The target is thiol reductase thioredoxin from Aeromonadales.

Target sequence: MLSVTGQSQLDILLAGHPAVLVLYGGRHCGVCQAFKPRLQQLLAGQFPQVLACYADCQADSASLCAQQGVMALPVVQLWFEGKRFAEFFRVFSLSDIQQALERPYAFLFNKQ

Starting minibinder sequence: SSEVRRWVREGIGLFEPETVLNAIKFYITLYRAETDPDERADLRADIIALIKYRIEMLKRMAQ

A model of the two together, with the target as the first chain:
């Protein structure tokens, strides 16, 4: 995953990539640390054209997380064509992320 | 898919009227491009659920 530490950096990435996923986590968040490698595997295997980003809200990305209104961890955002399509927090699964990606990904990258 | 309807029912991932509006717009784009009747019907159901959810969000914010 690409480390994202600032809003200006995120804005540049959103402008340059049709599909961006941002995982907001923390070095002291056990759920985040367990979820991150599984999310990486899903994206690399099924959605390789999604730009996968990570923000450590308990370290270098604290300001970005605050600006995005991240109040609890983990949070996953899906951005399509520079617009926030979905934001998942608290009660969600890898399956929720996978299913949210399927139709938009096919449309954006499979010549539809 | 029933997953969008489940998200709406369970309050998963759709907190702001603007985010929900972006999802509605994107799903309308998918619907217009889709040719399979079963997929079109499923997309239509998802769009309706998102619109209803957004209306309820706006009503709560107006109270």
């Amino acid at each position: 995953m690409l480390s994202v530490t600032g809003q200006s950096q995120l804005d540049i990435l959103l402008a340059g990539h049709p599909a961006v996923l941002v995982l907001y986590g923390g070095r002291h968040c056990g759920v985040c640390q367990a979820f991150k490698p599984r999310l990486q595997q899903l994206l690399a295997g099924q959605f390789p054209q999604v730009l996968a980003c990570y923000a450590d809200c308990q370290a270098d990305s604290a300001s970005l997380c605050a600006q995005q209104g991240v109040m609890a961890l983990p949070v996953v955002q899906l951005w399509f064509e520079g617009k926030r399509f979905a934001e998942f927090f608290r009660v969600f699964s890898l399956s929720d992320i996978q299913q949210a990606l399927e139709r938009p990904y096919a449309f954006l990258f499979n010549k539809q | 898919s029933s997953e969008v309807r489940r998200w709406v029912r369970e309050g998963i991932g759709l907190f702001e009227p603007e985010t929900v509006l972006n999802a509605i717009k994107f799903y309308i784009t998918l619907y217009r491009a889709e040719t399979d009747p079963d997929e079109r019907a499923d997309l239509r159901a998802d769009i309706i659920a998102l619109i209803k959810y957004r209306i309820e969000m706006l009503k709560r914010m107006a109270q």

All structures here, and all verdicts on binding, are computed rather than measured.

Q: The first trial makes the binder mutations F15→P and F26→M. Loop residue F15 rests against target E87 and F89, and F26 in helix 2 against target F80, F85, P104 and L108. Does predicted binding improve?

A: No, it is on a par, and the starting design remains the parent sequence. Proline keeps both loop contacts and methionine loses only target L108, suggesting that neither ring is essential.

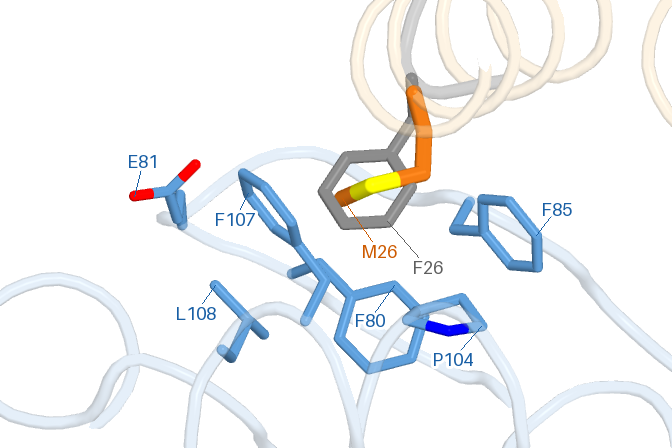
F26→M near target F80, F85 and P104, with the old side chain gray, the new one orange and target residues blue. In every panel, a dashed line is a polar contact in that particular model; the text goes by what most predictions agree on, which may be fewer bonds.

Q: Y27 in helix 2 touches target F85, and L43 in helix 3 touches target R103. Does Y27→F with L43→F retain, exceed or fall short of the parent sequence's predicted binding?

A: It falls far short. The variant cannot be placed reliably on the target. The missing hydroxyl or the bulkier side chain at 43 could be responsible.

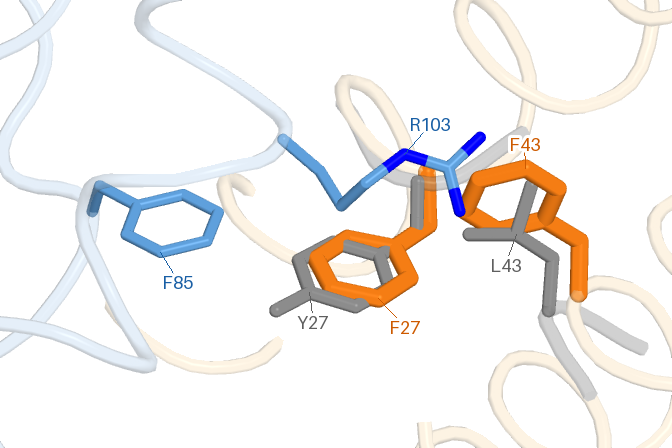
Y27→F and L43→F with target F85 and R103.

Q: R6 in helix 1 forms a salt bridge with target D96, as D42 in helix 3 does with target R103. Is R6→Q with D42→N expected to gain binding?

A: No, it is predicted to lose binding, and its placement is uncertain. Neutral amides cannot form salt bridges, though the two bridges need not matter equally.

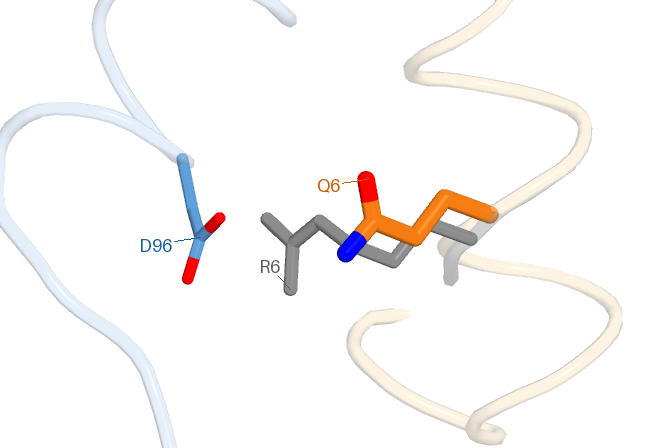
R6→Q beside target D96.

Q: N22 in helix 2 touches target K83 and hydrogen-bonds to the backbone of target R84, while D46 in helix 3 pairs with target R103. Do N22→Q and D46→Y improve modelled binding?

A: No, it declines sharply, leaving no dependable model of the complex. A longer amide may miss the backbone, and tyrosine puts bulk where a complementary charge was.

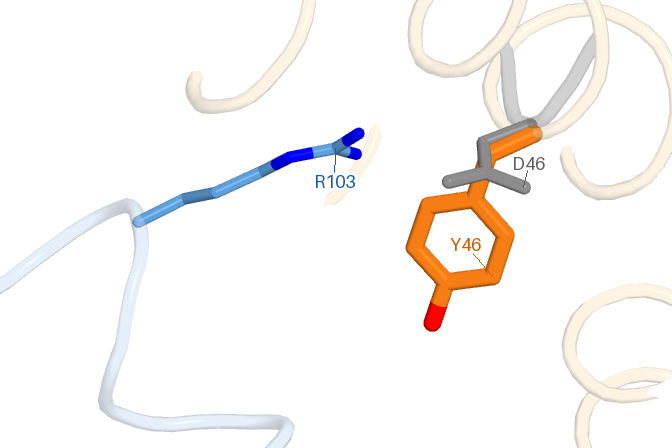
D46→Y near target R103, with the variant overlaid on the parent sequence's pose.

Q: E3 in helix 1 touches target Q99 and lies near target D96, while A23 in helix 2 touches target F85. How does E3→A with A23→M compare with the parent sequence?

A: It far exceeds it in predicted binding and becomes the new parent sequence. A3 and M23 still touch target Q99 and F85 respectively, and binder W7 now meets target D96 and hydrogen-bonds to it. Relief of repulsion between acids and fuller packing against the target ring may both contribute.

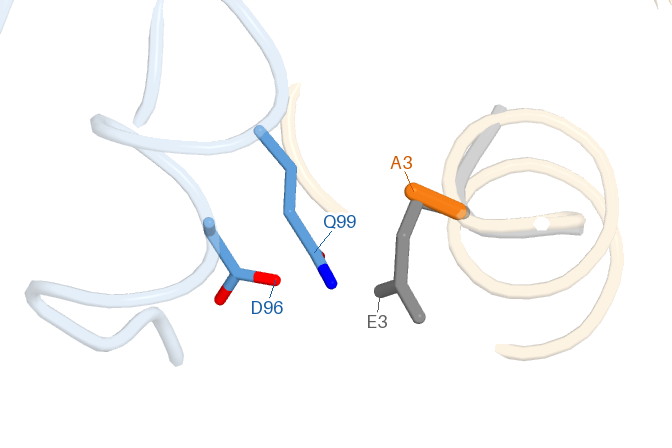
E3→A with target D96 and Q99.

Q: Binder N22 holds target K83 and R84, and binder F26 now lies against target F85, P104, F107 and L108. Should N22→R with F26→I count as a gain?

A: No, the predicted loss is large, and no trustworthy arrangement emerges. Arginine may be too long for the backbone hydrogen bond, and branched isoleucine may fit the hydrophobic patch poorly.

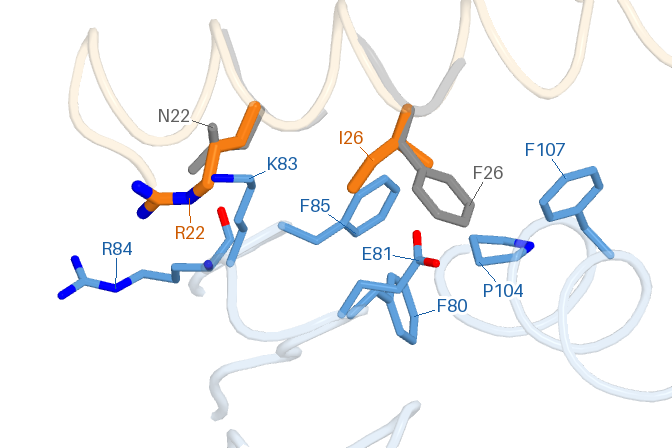
F26→I and N22→R overlaid on the parent sequence's pose, near target F80, K83, R84, F85, P104 and F107.

Q: S1, at the binder's tip, grazes target R103, and A3 touches target Q99. Do S1→Q and A3→H improve predicted binding?

A: No, it declines. Q1 finds no lasting partner and H3 still touches target Q99, so the contacts offer little explanation.

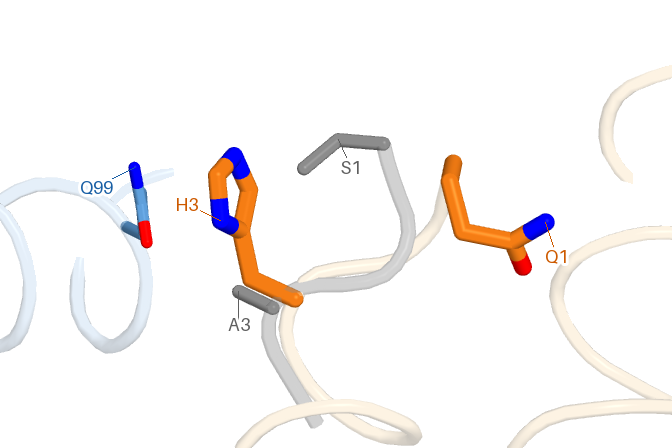
A3→H and S1→Q with target Q99.

Q: A3→H, beside target Q99, now comes with E16→I, replacing a loop residue salt-bridged to target R84. Is predicted binding retained, exceeded or reduced?

A: It falls short of the parent sequence's. H3 keeps its contact, but I16 only brushes target R84 and E87. The lost bridge is a plausible cost, although histidine appears in both this decline and the previous one.

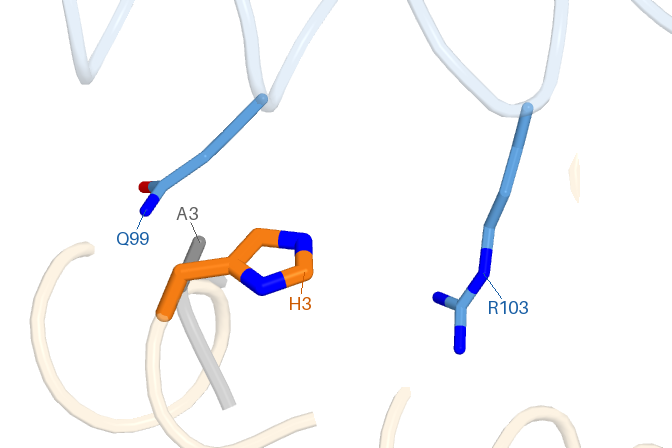
A3→H with target Q99 and R103.

Q: Binder A3 touches target Q99, and binder M23 touches target F85. Is A3→L with M23→A a gain-of-binding variant?

A: No, it loses predicted binding. L3 reaches target F88, D96, Q99 and A100, A23 still meets target F85, and binder S2 hydrogen-bonds to target Q99. However, binder W7 trades target D96 and Q99 for F85 and A86. Leucine may displace the tryptophan, and alanine may cover target F85 less fully.

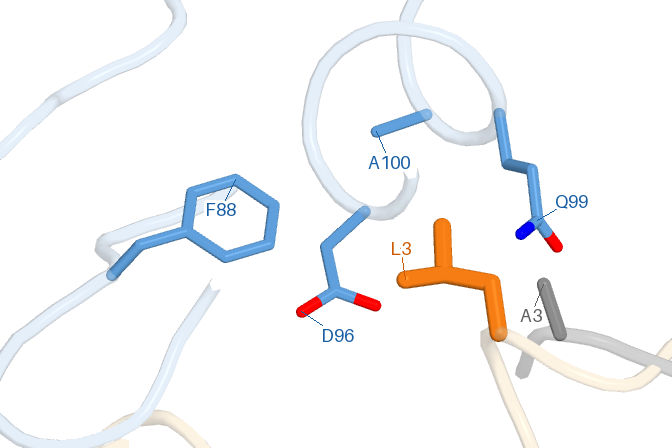
A3→L among target F88, D96, Q99 and A100.

Q: Binder F15 leans on target F89, and binder D42 pairs with target R103. Do F15→M and D42→K improve computed binding?

A: No, it is about level, so the parent sequence stays. M15 keeps target F89, while K42 scarcely reaches target R103 and binder E39 also loses its bridge to that arginine. These bridges seem dispensable, unless methionine compensates.

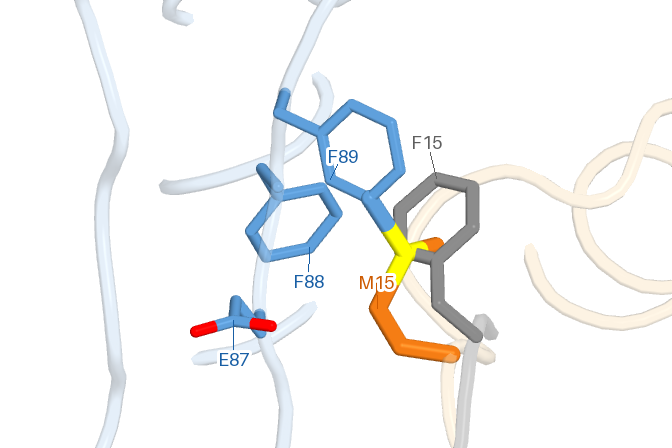
F15→M near target E87, F88 and F89.

Q: Binder E16 bridges to target R84, and T29 in helix 2 touches target F107. Does E16→D with T29→R match, exceed or trail the parent sequence?

A: It exceeds it in predicted binding, and both mutations carry forward. D16 keeps the bridge, while R29 retains target F107 and adds a salt bridge to target E81. Arginine plausibly suits this spot because its long stem can lie against a ring while its tip reaches an acid, though the shorter aspartate may also help.

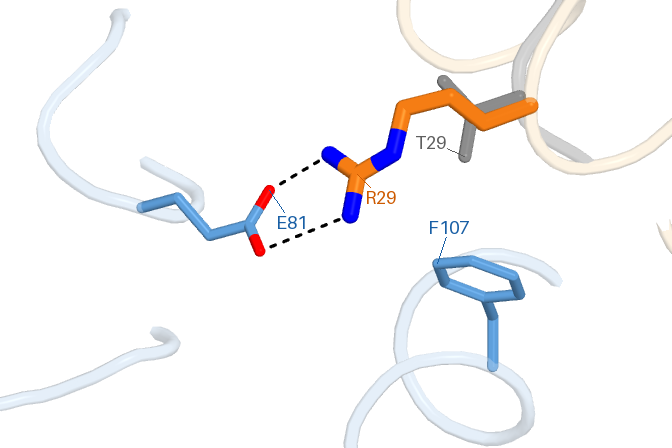
T29→R with target E81 and F107.

Q: Binder D16 pairs with target R84, and binder Y27 contacts target F85. Does D16→E with Y27→A gain binding?

A: No, predicted binding drops steeply. E16 preserves the bridge, but A27 makes no stable contact and binder T19 loses its hydrogen bond to target R84. Since glutamate serves in earlier parent sequences, removing tyrosine seems the likelier cause, but it is not tested alone.

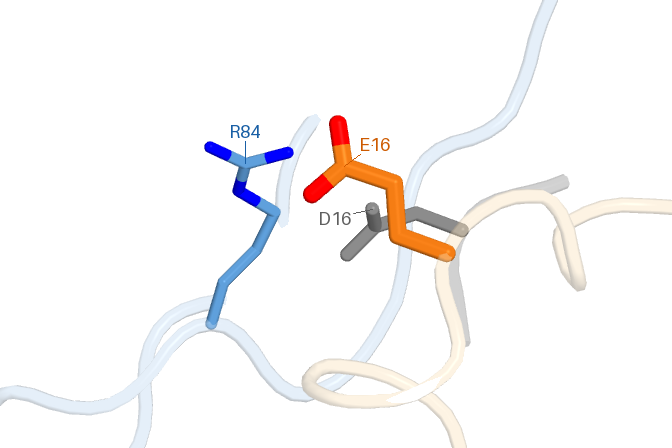
D16→E beside target R84.

Q: I12 in the binder's loop touches target F88, and binder L43 lies along target R103. Do I12→L and L43→Q improve on the parent sequence?

A: No, modelled binding declines. Binder L12, M23 and L30 add contacts with target F92, A86 and P104 respectively, but Q43 hardly meets target R103. Losing nonpolar support for the arginine may outweigh those additions.

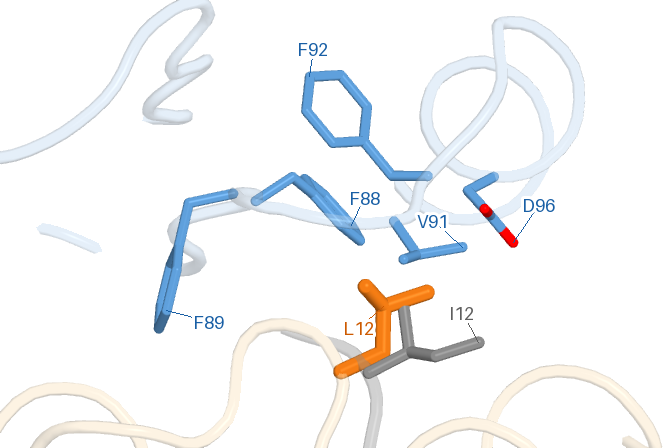
I12→L near target F88, F89, V91, F92 and D96.

Q: W7 in helix 1 contacts target F88, Q99 and A100 and hydrogen-bonds to target D96, while binder N22 holds target K83 and R84. Where does W7→G with N22→S stand against the parent sequence?

A: It falls far short in predicted binding, with no reliable docking. Glycine removes a broad ring and may loosen the helix, and serine may be too short to reach the target backbone.

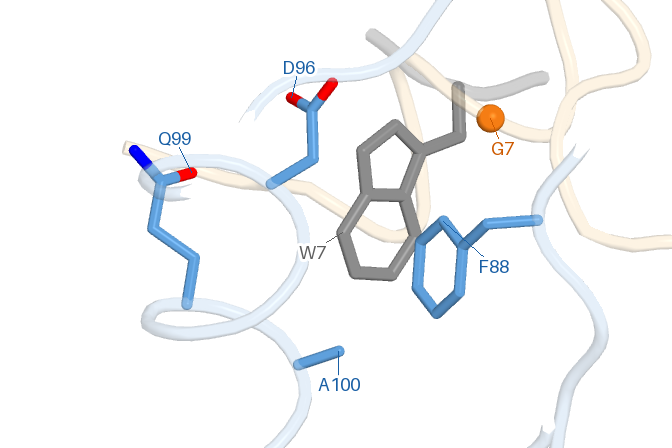
W7→G with target F88, D96, Q99 and A100.

Q: L30 in helix 2 sits against target R103 and F107, and binder D42 pairs with that same arginine. Should L30→E with D42→L be considered a gain?

A: No, it is predicted to lose heavily, and its position on the target is unresolved. Because an earlier variant tolerates lysine at 42, a charge in L30's nonpolar setting is the stronger suspect, although leucine at 42 could contribute.

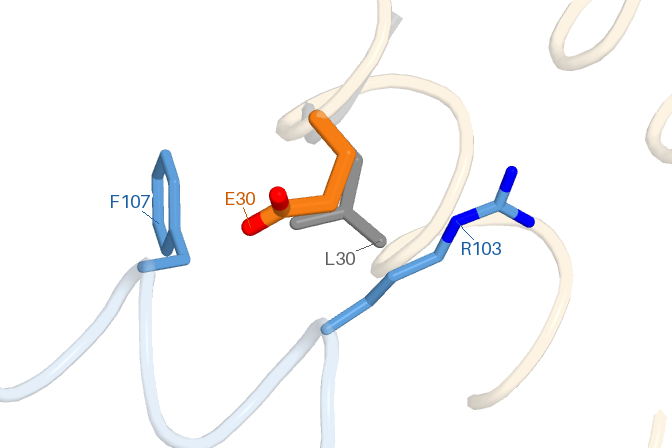
L30→E near target R103 and F107, with the variant overlaid on the parent sequence's pose.

Q: Binder F15 touches target F89, and binder F26 touches target F80, F85, P104, F107 and L108. Do F15→S and F26→M improve predicted binding?

A: Yes, it improves, and both mutations are kept. S15 hydrogen-bonds to target E87, binder G13 gains a backbone-to-backbone hydrogen bond with that residue, and M26 retains target F80, F85 and P104. F26→M gives no gain alongside proline in the first trial, which points toward serine, but the parent sequences also differ.

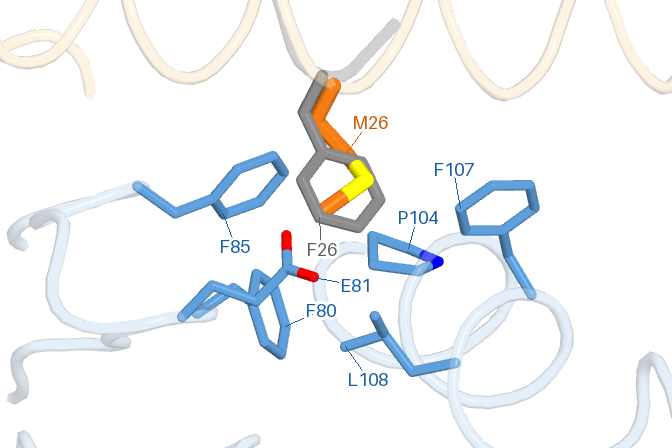
F26→M among target F80, E81, F85, P104, F107 and L108.

The best design carries E3→A, F15→S, E16→D, A23→M, F26→M and T29→R, and is predicted to bind far better than the start.

Its sequence: SSAVRRWVREGIGLSDPETVLNMIKMYIRLYRAETDPDERADLRADIIALIKYRIEMLKRMAQ

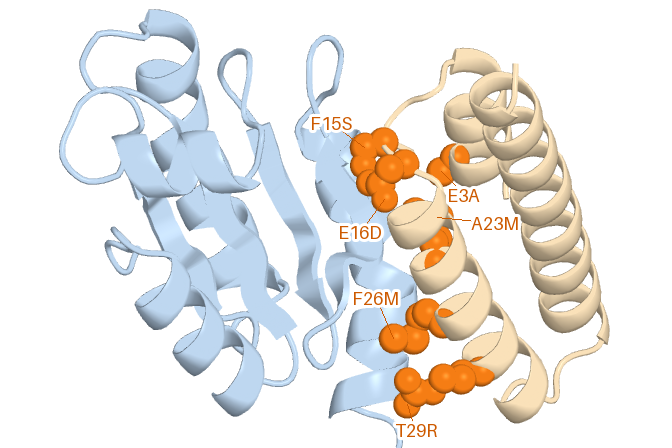
The final complex, with the target pale blue, the binder pale orange and side chains that differ from the start as orange spheres.

The predictions favor a binder whose helix 2 covers target F80, F85, P104 and F107 with substantial, largely nonpolar side chains: M23, M26, Y27 and L30. Beside them, they favor arginine at 29 to reach target E81. On helix 1, they favor W7 and R6 facing target D96, with a small, neutral residue at 3.

Along the target's strand, the preferred partners are polar: an acid at 16 and hydrogen bonds from T19 and N22 for target R84, and S15 and the G13 backbone for target E87. Around target R103, the better designs keep L43 and D46, while the bridges from E39 and D42 look less important.

Since the mutations come in pairs, individual preferences remain inferences. With that caution, the predictions argue against acid or bulk at binder position 3, removing the large side chains at 7 or 27, replacing N22 or D46, and putting polar residues at 30 or 43.